User: How does an antibody grip a site where exposed hydrophobic side chains sit among both acids and bases? My target is an MmcQ/YjbR family DNA-binding protein.

Target: MARPLRRGQRDAQGRHGSGLLGTSPMTYEEMRAIVLAFPGAEEGKSYGKPAFLVNGKFFTRLRREDQSLVLMDVSFDEREMLMEAEPGTFHITPHYKDYPSVLARMATLHPGSFRNFLERRFRKIAKKAALKAWEAGQD

Starting Fv: VH: EVKLVESGGGLVKPGGSLKLSCAASGFTFSERSLSWVRQSPEKRLEWVAEVSPNGKRKYYPDTVTGRFTISRDNAKNILYLEMSSLRSEDTAMYYCTRMTYSELSGTMESYWGQGTLVTVSA VL: DILLTQSPASLSASVGETVTITCRASENINKYLAWYQQKQGKSPQLLVYNADSLAEGVPSRFSGSGSDTQFSLKINTLQPEDFGTYYCQHYKSWLVTFGGGTKLEIK

Backbone model:
Amino acid sequence: MARPLRRGQRDAQGRHGSGLLGTSPMTYEEMRAIVLAFPGAEEGKSYGKPAFLVNGKFFTRLRREDQSLVLMDVSFDEREMLMEAEPGTFHITPHYKDYPSVLARMATLHPGSFRNFLERRFRKIAKKAALKAWEAGQD
Amino acid sequence: EVKLVESGGGLVKPGGSLKLSCAASGFTFSERSLSWVRQSPEKRLEWVAEVSPNGKRKYYPDTVTGRFTISRDNAKNILYLEMSSLRSEDTAMYYCTRMTYSELSGTMESYWGQGTLVTVSA
Amino acid sequence: DILLTQSPASLSASVGETVTITCRASENINKYLAWYQQKQGKSPQLLVYNADSLAEGVPSRFSGSGSDTQFSLKINTLQPEDFGTYYCQHYKSWLVTFGGGTKLEIK
């Protein structure tokens, strides 16, 4: 990979270059706001760990160990494509090898992409009323 | 019920090659990673290969890298291990295994076949 | 690589006794540790996963404990069918490794 001048590279005042080109890492509160904007999304637990739930089912969580978001309903082929295209963002650990899912580092995952992955999962696990409410809120 | 049945073991001279097979049933084959674990005559267990559900990622320890190739045929539900440049220290019982675990569920399952014996001897 | 050191390497005990075997990891593996039993002529069978959870069908006289780097398998009130070899195994990282085994023999 060539080392182009990254977005967020220092301007005349010597400020840093880091993370995504020209963007700041998504904060926990920004991530939380995106998740909780889905109708019926709530904070809870999954197997004793903090998680976000929809319809009592696992929606997503932030892994404390590596600050990665768990993205569900990502096929094994799509996961491979994502990891090849953006290895700095998408990865797996051995504990995700047999699930159609991928891990995405919050520091580099684009918020729009995060919403798109969440929408896919939401459509799969939400009750009809919540899905109807979500669709009514779309432009 | 999960069943894993290995075959293809035998006696081979150093520098030789063998291809092991594992016929699998009782689960959706294409949704699970699969592995080979060997047990030496001294009863030491060593994991030697793993392949992802779609066959595109393969993992090996340094002891066998470059000599062993894991592969799978998801249409036939068969796992393979191609072994080349065999050495006396490769003598072992070779087990086909399915080790499934996740921090999401907090569970682990571990299924082993009966093994197939590979003997590497002059 | 994560090294698992089992002790003792062999152990003699009588039916009805309680025994404990240990497994030490060279680095923190949280609770991602399993115990296996291997009887002569058979493949290993899962006894304990996640350090302290019994696999399906395993008698309650078996119990696992520990976390991080120190783990134990306890067998209360040994039965004749419990003699064999016991292995620990971690699944923290891609390179899965096993302990060297503990052979449990009848005294």

Expert: It has to cover the hydrophobic patches while finding partners for the charges it buries. All structures and outcomes here are computed, not measured. Numbering is sequential along each chain; H: and L: mark the heavy and light chains, and target residues have no prefix. Each candidate is compared with the template, the best design so far.

User: Is H:S30->W with H:E50->Q favourable or unfavourable for binding?

Expert: Unfavourable, by prediction. H:E50 forms a salt bridge with K97, whereas neither the neutral glutamine nor the tryptophan holds a contact, and the pose shifts. Losing the charge pair is a plausible cause.

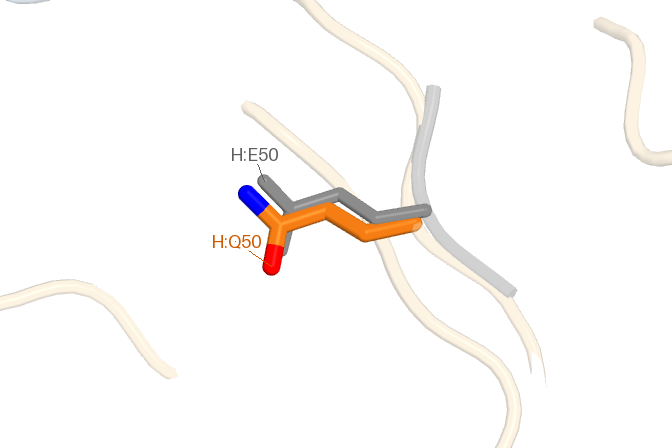
H:E50->Q, with the old binder laid onto the new pose and no target residue near enough to draw; close-ups show old side chains gray, new ones orange and target residues blue. Only one of the repeated predictions is pictured each time, with dashes for its possible hydrogen bonds; a bond that most other predictions lack is treated as absent in the text.

User: How do H:L104->V and L:Y91->H affect affinity?

Expert: Predicted affinity is about unchanged, so the template stays. In CDR-H3, leucine reaches F58, M72 and Y96; the shorter valine keeps Y96 and picks up Y99, perhaps compensating. L:H91 preserves the backbone hydrogen bond to H95.

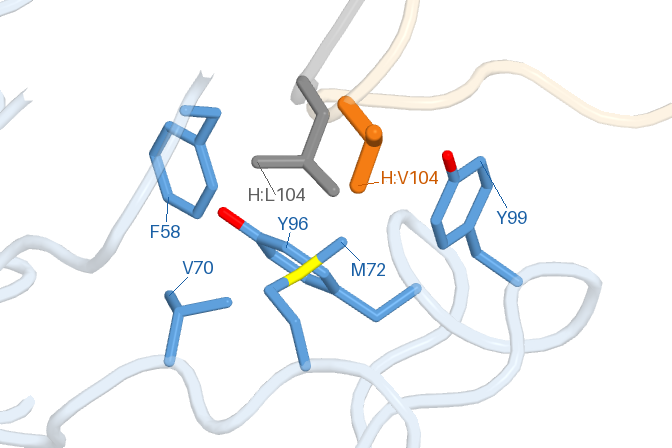
H:L104->V beside F58, M72, Y96 and Y99.

User: So if I introduce H:E31->Q and H:M99->E, does binding go down?

Expert: No, it is predicted to rise, and this becomes the template. H:Q31 settles against F76 and removes a negative charge near D98. H:E99 keeps the backbone hydrogen bond to K97, while H:T100 gains contact with that lysine. Either swap could be responsible.

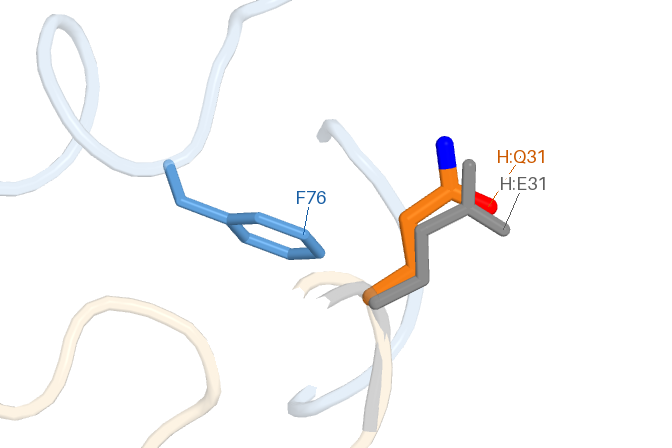
H:E31->Q beside F76.

User: Do H:R32->H and H:S33->N, in CDR-H1, disrupt association?

Expert: Yes, in the model. Histidine loses the arginine's contact with D98. Asparagine hydrogen-bonds to K97 and D98, but the bond from its own backbone to D98 goes, and H:N54 releases F76. New bonds elsewhere apparently cannot compensate.

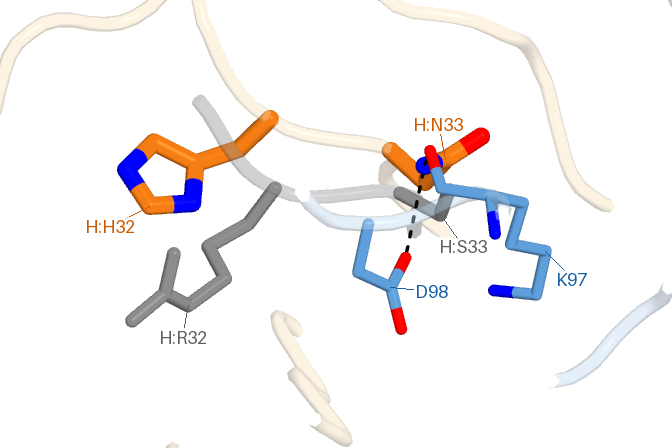
H:S33->N and H:R32->H beside K97 and D98.

User: Is H:T100->S with H:S105->T favourable?

Expert: The prediction is favourable, and both enter the template. H:S100 keeps the hydrogen bond to D98 with less packing, while position H:105 trades Y47 for Y99. Moving a methyl group along CDR-H3 may improve the fit, though the contacts don't settle why.

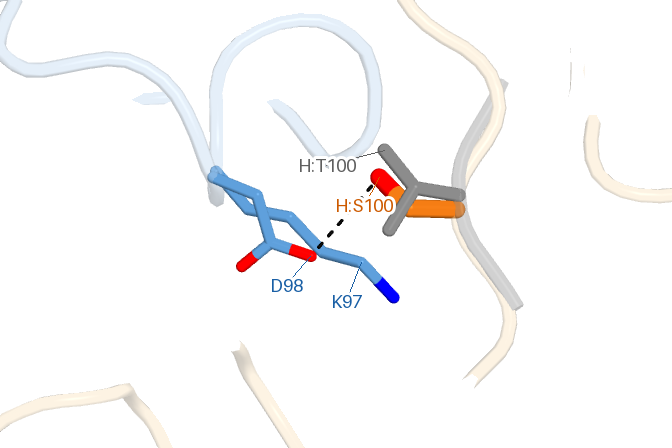
H:T100->S beside K97 and D98.

User: Evaluate the effect of H:L104->A and L:Y32->A on affinity.

Expert: Predicted affinity falls sharply, with no reliable pose. In the template, H:L104 nestles among F58, M72, Y96 and Y99, and L:Y32 rests against H95. Alanines probably leave too little to cover these surfaces, but their effects cannot be separated.

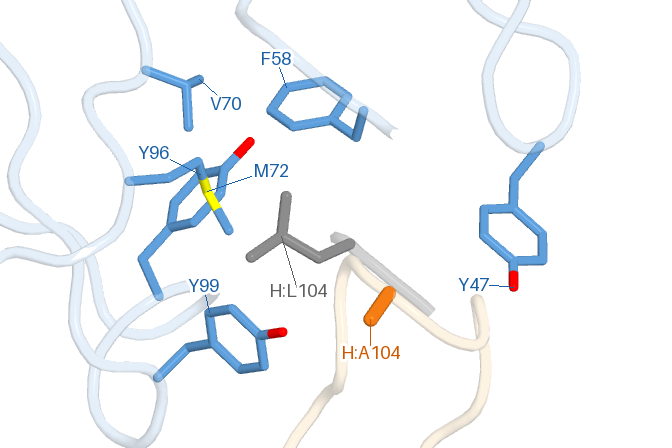
H:L104->A beside F58, M72, Y96 and Y99.

User: If I introduce L:N30->L and L:S93->Q, does binding drop?

Expert: No, it is expected to hold steady, and neither swap is kept. Position L:30 stays clear of the target and L:93 only grazes P94, before and after. H:Q31 slips off F76 without evident cost.

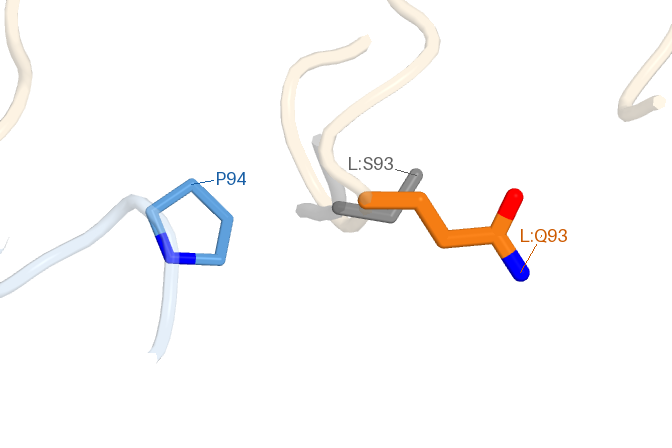
L:S93->Q beside P94.

User: Do H:S30->F, H:R32->K, H:P53->L and H:T105->D disrupt association?

Expert: Yes, the predicted disruption is severe. The phenylalanine finds no partner, the lysine scarcely reaches D98, and the aspartate sits by Y47 instead of Y99. Leucine still meets F76, but H:N54 loses both F76 and its hydrogen bond to D77. Replacing the rigid proline may unsettle CDR-H2.

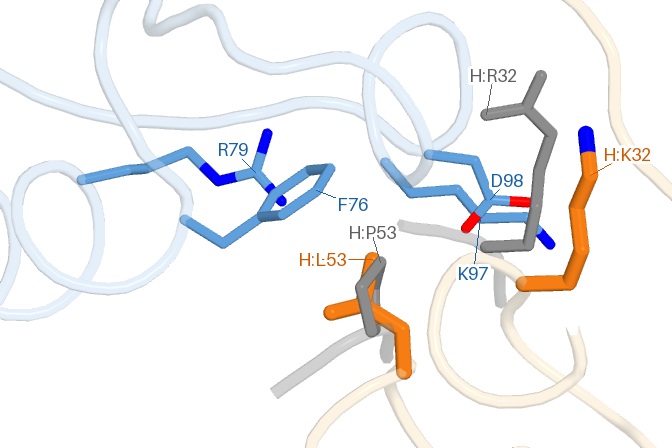
H:P53->L and H:R32->K near F76, K97 and D98.

User: Are H:S33->M and H:E99->N favourable or unfavourable?

Expert: Strongly unfavourable, as modelled. Methionine lies against K97 and D98 but lacks serine's hydroxyl for bonding to D98. H:N99 loses the backbone bond to K97, and the salt bridge from H:E103 to R63 also goes. This polar patch seems to need hydrogen bonds more than bulk.

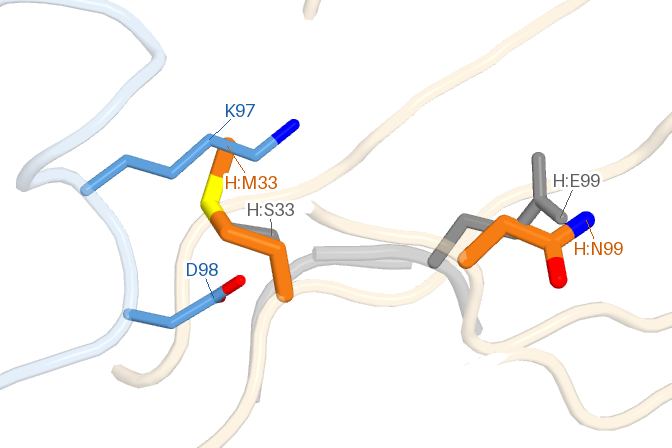
H:S33->M and H:E99->N beside K97 and D98.

User: What do L:K92->N and L:S93->E do to affinity?

Expert: Nothing discernible in the prediction, so the template stands. These CDR-L3 positions only brush H95 and P94, respectively, in either version, which may be why the shift in charge is tolerated.

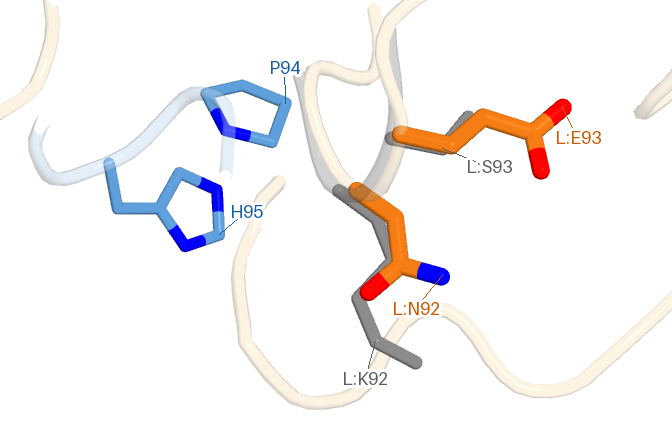
L:K92->N and L:S93->E beside P94 and H95.

User: So with H:R32->K, H:S100->N, L:K92->Y and L:W94->Y, does binding go down?

Expert: Yes, predicted binding drops steeply. L:W94 spans I92, T93, P94 and K97, while the smaller tyrosine covers only T93 and P94. H:N100 loses the hydrogen bond to D98, H:K32 hardly reaches that residue, and L:Y92 adds only glancing contact. Several losses may add up.

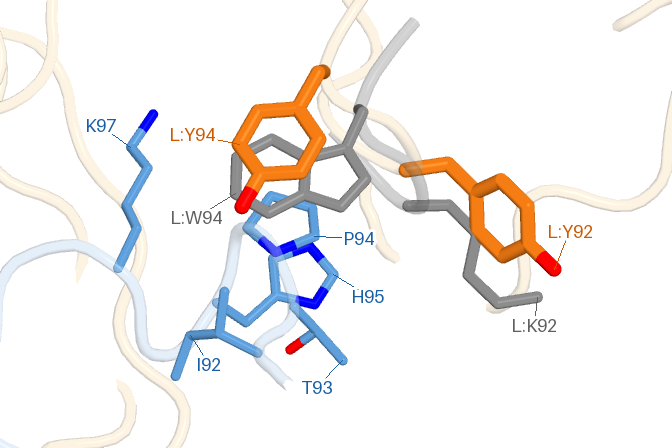
L:W94->Y and L:K92->Y beside target residues I92 to H95 and K97.

User: Do H:S33->D and H:S102->T disrupt association?

Expert: Yes, heavily, according to the model. Aspartate replaces the hydrogen bonds to D98 with a like charge beside it, and H:E103 loses its salt bridge to R63. Threonine meets Y99 just as serine does, so repulsion at H:33 is the likelier explanation.

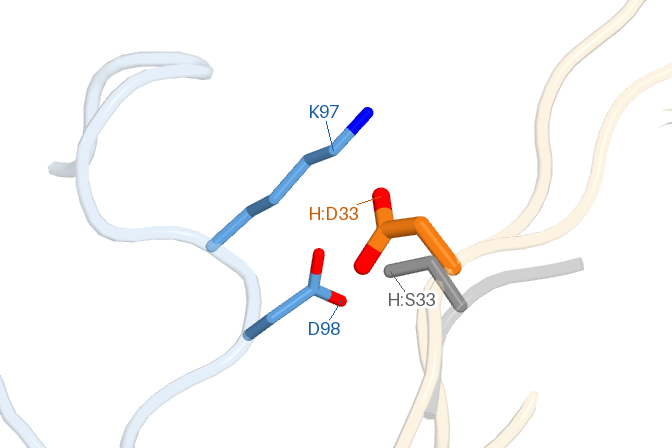
H:S33->D beside K97 and D98.

User: Is the set H:Q31->K, L:Y32->M, L:Y91->R and L:S93->R favourable?

Expert: It is predicted to be very unfavourable, and no trustworthy pose emerges. The template uses H:Q31 against F76 and both tyrosines at H95. Removing those rings and adding three positive charges may spoil the fit, but there are no new contacts to judge from.

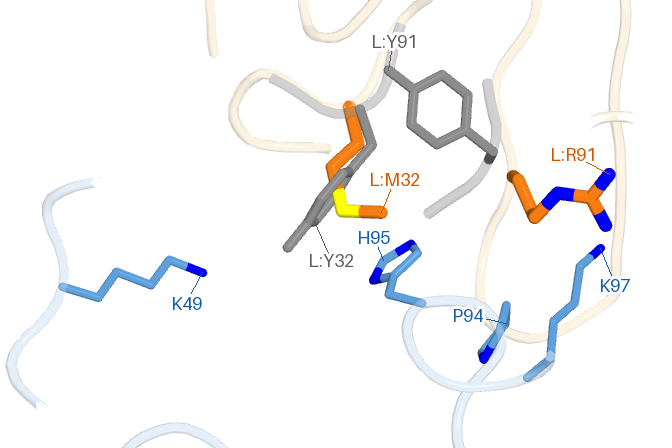
L:Y91->R and L:Y32->M, laid onto the template's pose, near K49, P94, H95 and K97.

User: Evaluate H:G106->D, L:N30->L, L:S93->Q and L:L95->P for affinity.

Expert: Computed affinity increases, and all four join the template. L:L30 now touches E65, and hydrogen bonds form from L:Y32 to E65 and H:S102 to Y99, although H:Q31 leaves F76 and H:T105 leaves Y99. H:D106 just reaches the oppositely charged K49, L:Q93 still skims P94, and L:P95 makes no contact. The L:30 and L:93 swaps look neutral as a pair, so the aspartate or proline probably matters, perhaps by shaping a loop.

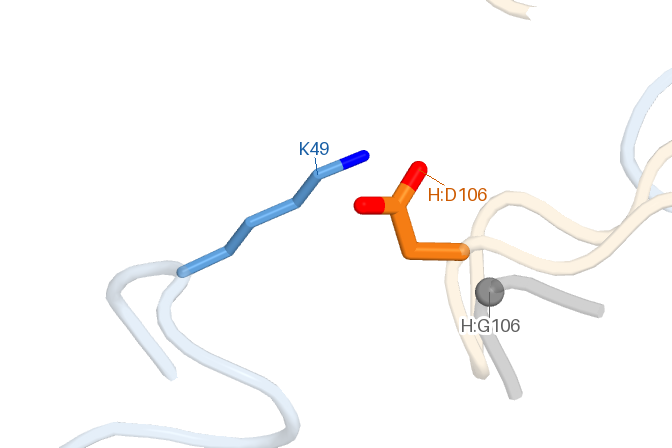
H:G106->D beside K49.

User: If I introduce H:R32->K, L:S53->T, L:K92->N and L:V96->L, does binding drop?

Expert: Yes, a large drop is predicted. L:L96 gains contact with P94, L:T53 stays off the target and L:N92 remains peripheral. H:K32 loosens the contact with D98, and H:S102 loses Y99. Every candidate carrying this lysine fares poorly, suggesting that arginine's longer reach matters, though it is never swapped alone.

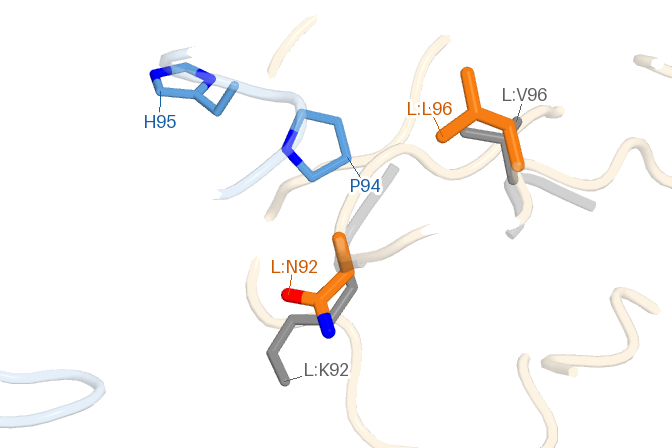
L:K92->N and L:V96->L beside P94 and H95.

User: Which design comes out best, and what does this target want?

Expert: The best carries H:E31->Q, H:M99->E, H:T100->S, H:S105->T, H:G106->D, L:N30->L, L:S93->Q and L:L95->P. It is predicted to bind far better than the starting Fv, with a confidently modelled interface.

Final Fv: VH: EVKLVESGGGLVKPGGSLKLSCAASGFTFSQRSLSWVRQSPEKRLEWVAEVSPNGKRKYYPDTVTGRFTISRDNAKNILYLEMSSLRSEDTAMYYCTRESYSELTDTMESYWGQGTLVTVSA VL: DILLTQSPASLSASVGETVTITCRASENILKYLAWYQQKQGKSPQLLVYNADSLAEGVPSRFSGSGSDTQFSLKINTLQPEDFGTYYCQHYKQWPVTFGGGTKLEIK

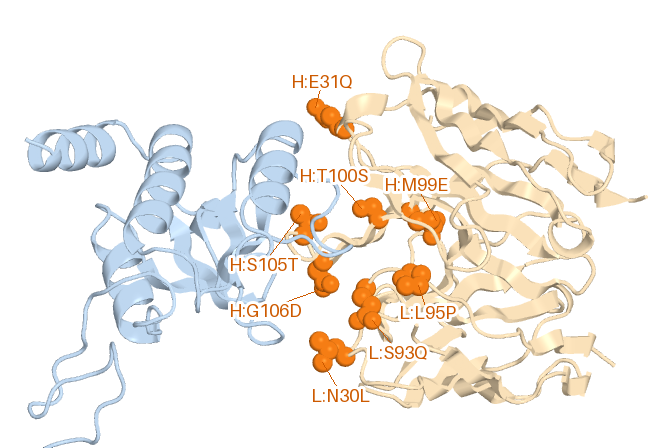
The final complex, target pale blue and binder pale orange, with side chains that differ from the start as orange spheres.

The predictions favor a close grip on the target's loop from I92 to Y99. K97 pairs with an acid at H:50, while D98 takes small hydroxyls at H:33 and H:100 and an arginine at H:32. Aromatics at L:32 and L:94 cover H95 and the stretch around P94, and a branched hydrophobic side chain at H:104 meets Y96 and Y99.

Around that core, H:E103 pairs with R63, H:P53 and H:N54 cover F76, and H:K56 and H:R57 answer D77 and E80. L:92 and L:93 tolerate some polar alternatives.

Since swaps come in groups, the cautions are inferences: avoid acid or bulk at H:33, neutralising H:50, shortening H:32, and stripping the large side chains that cover the target's loop.